Q: The target is a bacterial methylated-DNA--[protein]-cysteine S-methyltransferase, a DNA repair protein, and the binder is a nanobody.

Target sequence: MSNFYKEVYKVTKKIPKGKISTYGRIAVILGKPRAARAVGYALHVSKDDTIPWQRVINSKGQISFKGDTVRYLLQKEILSSEGIEFDENNTVDLKKYGWP

Starting nanobody: EVQLVESGGGLVQPGGSLRLSCAASGRTFRVYNLAWYRQAPGKGRELVAGINFLGNTKYADSVKGRFTISRDNAKNTLYLQMNSLRPEDTAVYYCVAELRRYRSTSFKFDPEGSYWGQGTLVTVSS

This is the structural model for those sequences.
């Protein structure tokens, strides 16, 4: 496992229940501001159930839909169970729930 | 919050069949891992059958070939078809739901991390 993936997982584990971050924000925290897509891929391929991958969404405050309906619904349901509210446009208030 | 209500239990003779149902309210089942557990008098709870949100199933060895778990996500309902019942199948049967993270296929449900129904009694006796 690459050092970059390990760093993504370490930062992601710090996101508290009921809070969210974005792929771009994590990339900035890691000192690699152009690596948002690589952050997304690292979280997608994780097999460690302790990593709260669901708490990372896109900068529009939305869960990215990439043709995988089951993953989209799963992420939305998990976030809802953690107290995150989605508006009528399936958008999360990043000012209310953002981390850091 | 998920509320689970089991039904379909009762008294049946050895060799008979029953179909248990578990209805959910509140949240949709479609991304939940689901299971039936049972508890015989004086014993602990044991997994009978599980079905994850992808549809993969697991059965206890003691029920393989006799019991079939299924789910109907449109009706928010979990089923257990129990055939060729034996006296040792006598127990309270519980419906269990847990929202697991992506790629988890575990069927070991944490009592504090899962939603459990109140149970339905199945008695297999002459």

What is the site like?

A: It has a helical stretch, with hydrophobic V70, L73, L74 and I78 among charged R71 and E77, and loops carrying K47, D49 and D68. Numbering is sequential along each chain, with no antibody scheme. Every structure and binding effect discussed here is computed rather than measured.

Q: With the starting nanobody as the baseline, the design to beat, what does R100K/R101T/R103Y do?

A: Predicted affinity decreases. The binder's CDR3 loop trades three arginines for lysine, threonine and tyrosine, losing positive charge. Neither baseline nor mutant can be placed reliably on the target, so contacts offer no explanation.

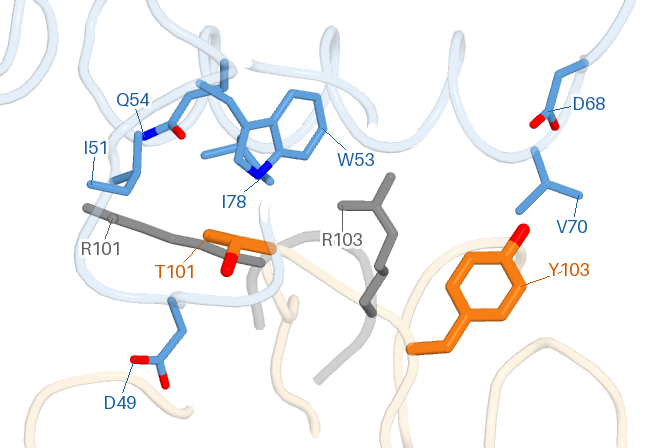
R101T/R103Y is shown with target D49, W53 and D68, with old side chains gray, new ones orange and target residues blue. The close-ups each come from a single predicted structure, whose polar contacts are dashed; only those that persist from model to model count as bonds in the text.

Q: What about T28K/R30I/Y102W?

A: The modelled interface deteriorates. A positive charge shifts along CDR1, which also gains a hydrophobic side chain, and a CDR3 ring grows larger. What they touch is uncertain.

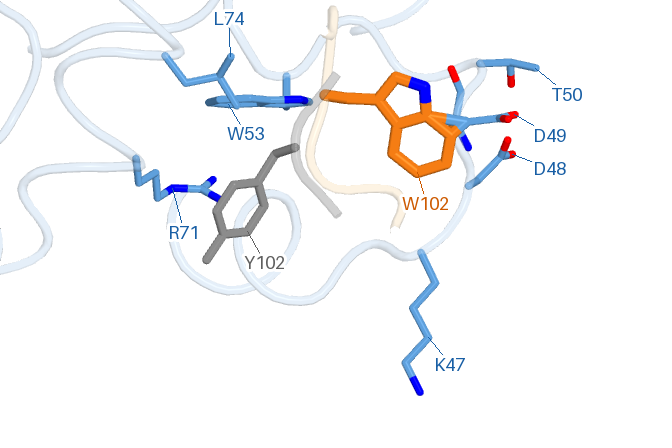
Y102W appears with target K47, W53, R71 and L74.

Q: And R27S/R101M/R103I?

A: This mutant decreases predicted affinity. A CDR1 arginine becomes a small serine and two in CDR3 turn hydrophobic, with no dependable binding geometry emerging.

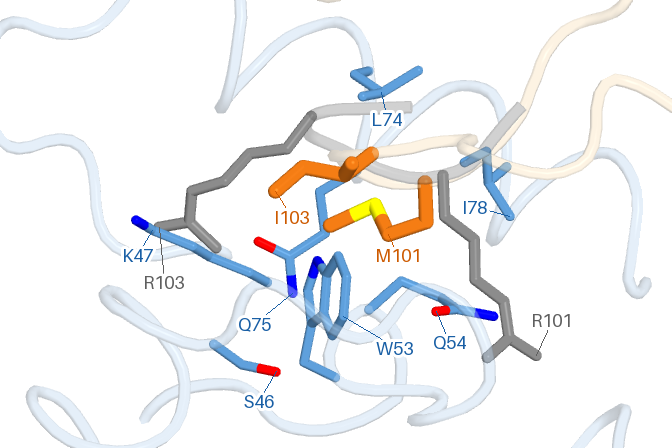
R101M/R103I is drawn with target K47, W53, L74 and I78.

Q: How does Y32R/R101S/Y102W fare?

A: Against the baseline, the modelled interface deteriorates. CDR1 gains an arginine while CDR3 loses one, and the placement stays unresolved. Both mutants containing Y102W fall short, but neither isolates it.

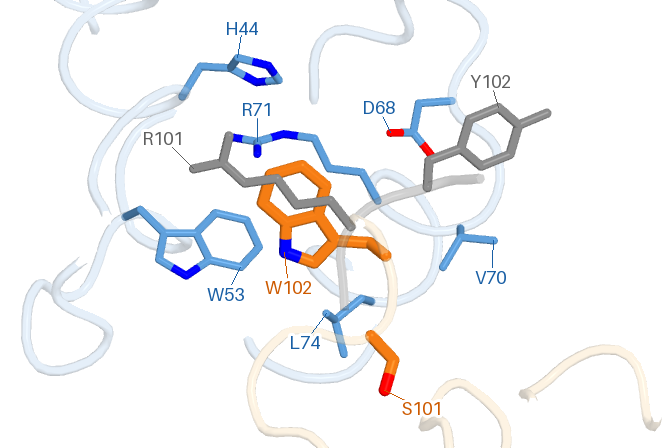
R101S/Y102W is shown with target W53, R71 and L74, the old binder overlaid on the new pose.

Q: What happens with V31M/Y102D/R103L?

A: Predicted affinity decreases. A CDR1 side chain lengthens, and CDR3 swaps a ring and a positive charge for an acid and a leucine. The model is too unsure of the complex to say which matters.

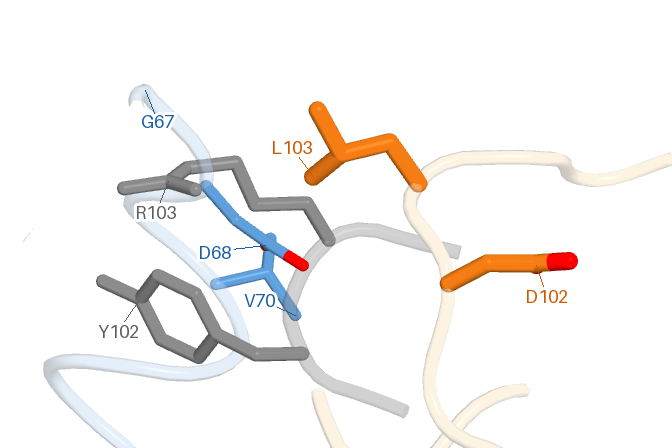
Y102D/R103L appears with target G67, D68 and V70, the old binder overlaid on the new pose.

Q: And with Y32F/R100Y?

A: The modelled interface deteriorates here too. Removing a hydroxyl from CDR1 and adding a ring to CDR3 leaves the binder without a settled orientation.

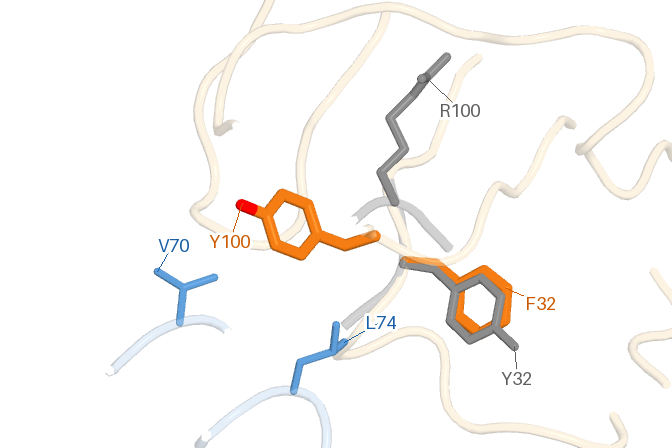
Y32F/R100Y is drawn with target V70 and L74, the old binder overlaid on the new pose.

Q: What does R27K/Y102I/S104T do?

A: It decreases predicted affinity. CDR1 keeps its charge and CDR3 gains two beta-branched side chains, but there are no trustworthy contacts to compare.

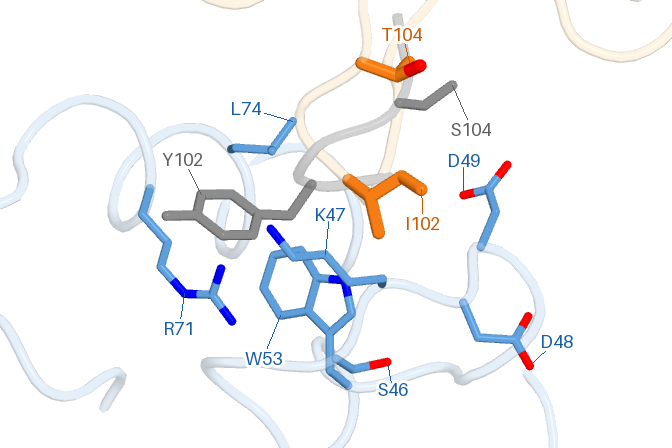
Y102I/S104T is shown with target K47, D49, R71 and L74.

Q: How about Y32N/L99I/R101F?

A: Again the modelled interface deteriorates. CDR1 loses a ring, while CDR3 gains one and reshapes a hydrophobic side chain. Where the loops land remains unclear.

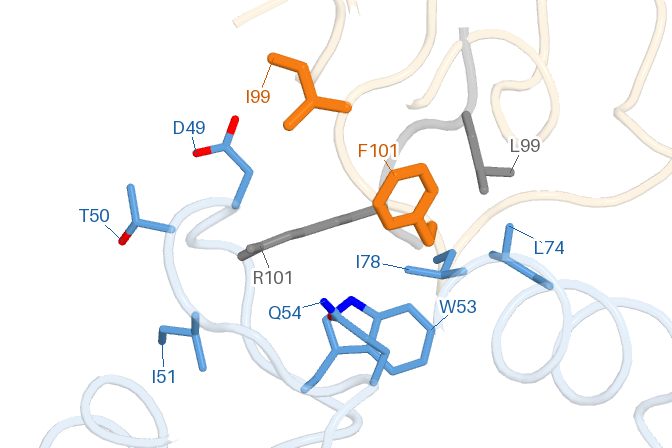
L99I/R101F appears with target D49, W53, L74 and I78.

Q: And V31D/Y32V/L99M?

A: Predicted affinity decreases, so the starting nanobody remains the baseline. CDR1 gains an acid and loses a ring, and CDR3 takes a flexible methionine, without yielding a credible complex.

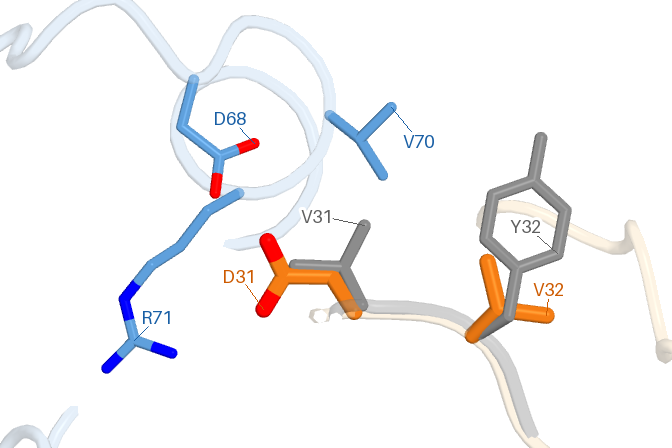
V31D/Y32V is drawn with target D68, V70 and R71, the old binder overlaid on the new pose.

Q: What comes of F53L/R103Y?

A: Predicted affinity increases greatly, and this mutant becomes the baseline. The binder now has a defined placement. Its L53, in CDR2, rests against target V70 and L74, a natural hydrophobic match, while its Y103, in CDR3, grazes target V70, R71 and L74. R103Y also occurs in the unsuccessful first mutant, which hints that the leucine matters, but neither mutation is tested alone.

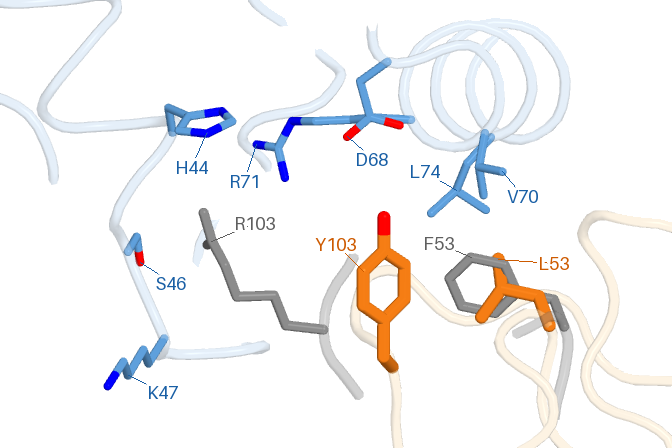
F53L/R103Y is shown with target V70, R71 and L74.

Q: On that baseline, what does T28P/R101G/G113K do?

A: The modelled interface improves, and all three mutations carry forward. In CDR1, P28 still lies against target E77 but loses threonine's hydrogen bond to it. In CDR3, the old R101 hydrogen-bonds with target D49 and W53 and packs against them and Q54, whereas G101 only brushes target D49 and L74. Binder position 113, also in CDR3, has no lasting contact either way. Binder Y32 loses its hydrogen bond to target E77, and binder L53 its contact with target V70.

Those losses do not explain a gain. However, binder R101 sits near the target's positive R55, so removing it may relieve repulsion.

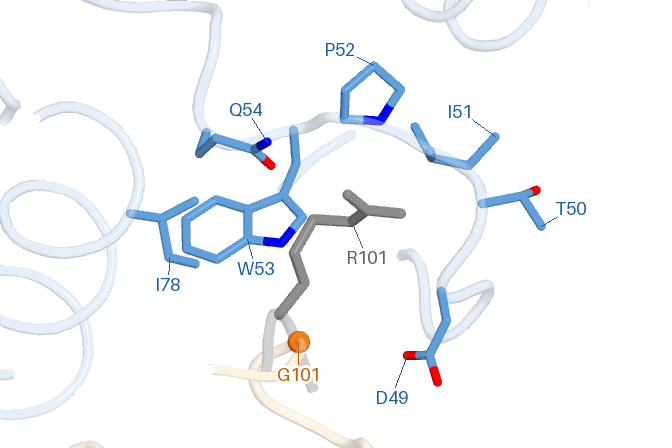
R101G appears with target D49, W53 and Q54.

Q: What about R30I/L34V/R100K?

A: Predicted affinity is essentially unchanged, and the baseline stays. In CDR1, isoleucine at 30 leans on target V70 as arginine does, suggesting that a hydrocarbon stretch serves there, and position 34 stays out of contact. In CDR3, either residue at 100 only skims target L74 and I78. Binder L53 regains target V70 with no net benefit.

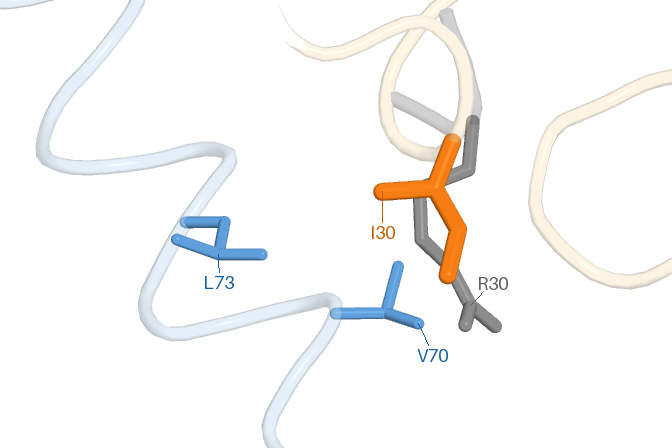
R30I is drawn with target V70 and L73.

Q: How does L53M/Y102N/Y103N fare?

A: The modelled interface deteriorates severely, and the binder loses its reliable placement. In the baseline, binder L53 meets target L74, binder Y102 hydrogen-bonds to target D68 and lies on R71 and L74, and binder Y103 rests on target S46 and K47. Small, polar asparagines probably cannot replace those broad rings, although the methionine may share the blame.

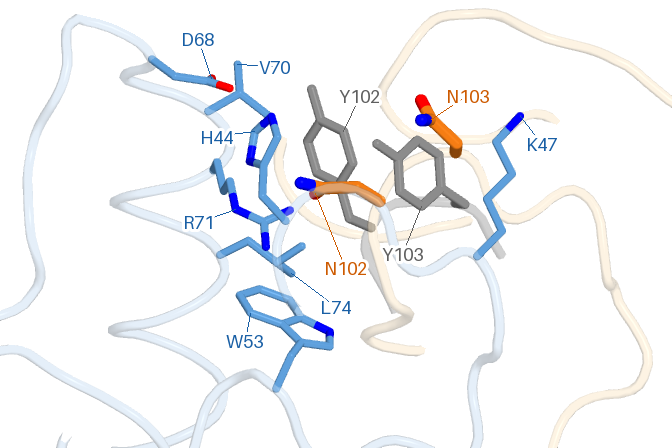
Y102N/Y103N is shown with target K47, D68, R71 and L74.

Q: And R27D/S104R?

A: Predicted affinity decreases sharply, leaving no dependable pose. The baseline's R27, in CDR1, forms a salt bridge with target E77, which an aspartate would be expected to repel. Its S104, in CDR3, lightly touches target D49. Arginine there looks complementary in charge but may be too bulky, and the two effects cannot be separated.

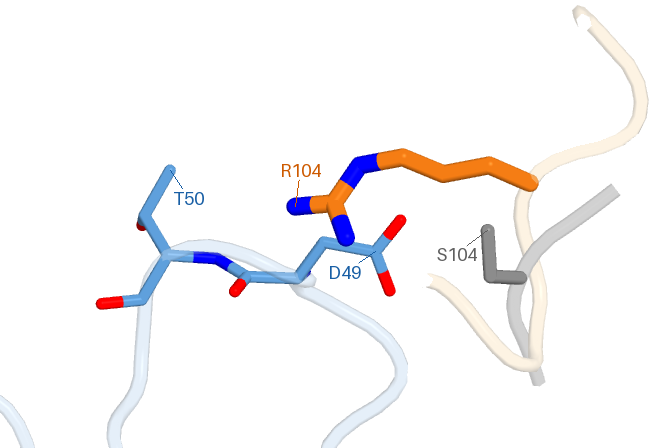
S104R appears with target D49 and T50, the mutant overlaid on the baseline's pose.

Q: What does P28T/R30E/Y103G do?

A: The modelled interface deteriorates, so the baseline stands. Binder T28 recovers its hydrogen bond to target E77, and binder L53 again reaches target V70. But binder position 30 gives up target V70 for a faint touch on L73, and glycine at 103 loses the tyrosine's hold on target S46 and K47. The lost packing plausibly outweighs the gains.

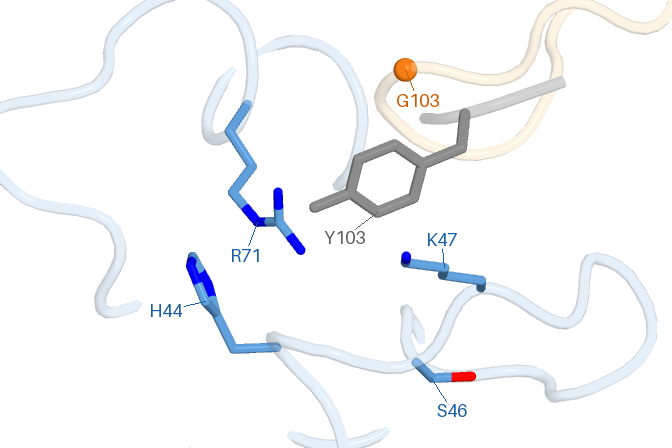
Y103G is drawn with target H44, S46, K47 and R71.

Q: What happens with N33T/L34V/K58D?

A: Predicted affinity increases, and the mutations are kept. Binder positions 33 and 34 in CDR1 and 58 in CDR2 make no persistent target contact before or after. Binder L53 regains target V70, but it also does so in mutants that bring no improvement, so contacts do not settle the cause. An indirect effect on loop shape or charge is possible.

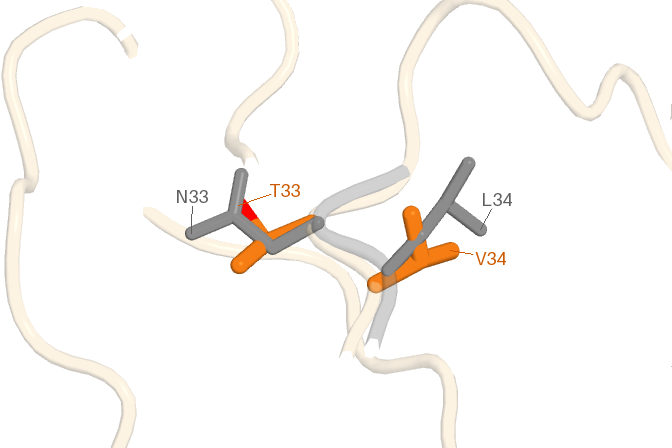
N33T/L34V is shown with no target residue near enough to draw.

Q: Which design is best overall?

A: The one carrying T28P/N33T/L34V/F53L/K58D/R101G/R103Y/G113K. Its interface is confidently modelled, and its predicted affinity is far above that of the start.

Its sequence: EVQLVESGGGLVQPGGSLRLSCAASGRPFRVYTVAWYRQAPGKGRELVAGINLLGNTDYADSVKGRFTISRDNAKNTLYLQMNSLRPEDTAVYYCVAELRGYYSTSFKFDPEKSYWGQGTLVTVSS

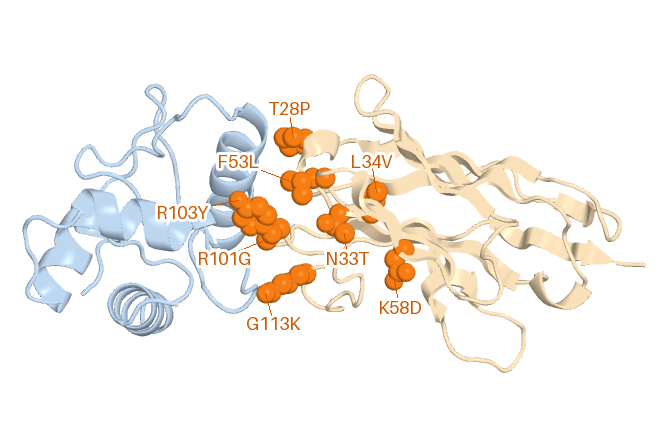
The whole final complex has the target in pale blue, the binder in pale orange and the side chains that differ from the start as orange spheres.

Q: What does this target want from a binder?

A: The predictions favor hydrophobic cover for the target's helix. Binder L53 meets target V70 and L74, binder V31 meets target L73, L74 and E77, and binder L99 meets target E77 and I78. Binder P28 also rests on target E77, and binder position 30 reaches target V70 with either arginine or isoleucine.

Around that core, they favor a positive side chain at binder 27 for target E77, and a small hydrogen-bond donor such as serine at binder 104 for target D49. Tyrosine suits binder 102, bonding to target D68 while covering R71 and L74, and binder 103, against target K47.

They disfavor an acid at binder 27 or 30, small replacements for the two tyrosines, and perhaps arginine at binder 101 or 104. Because the mutations come in groups, each of these preferences is an inference.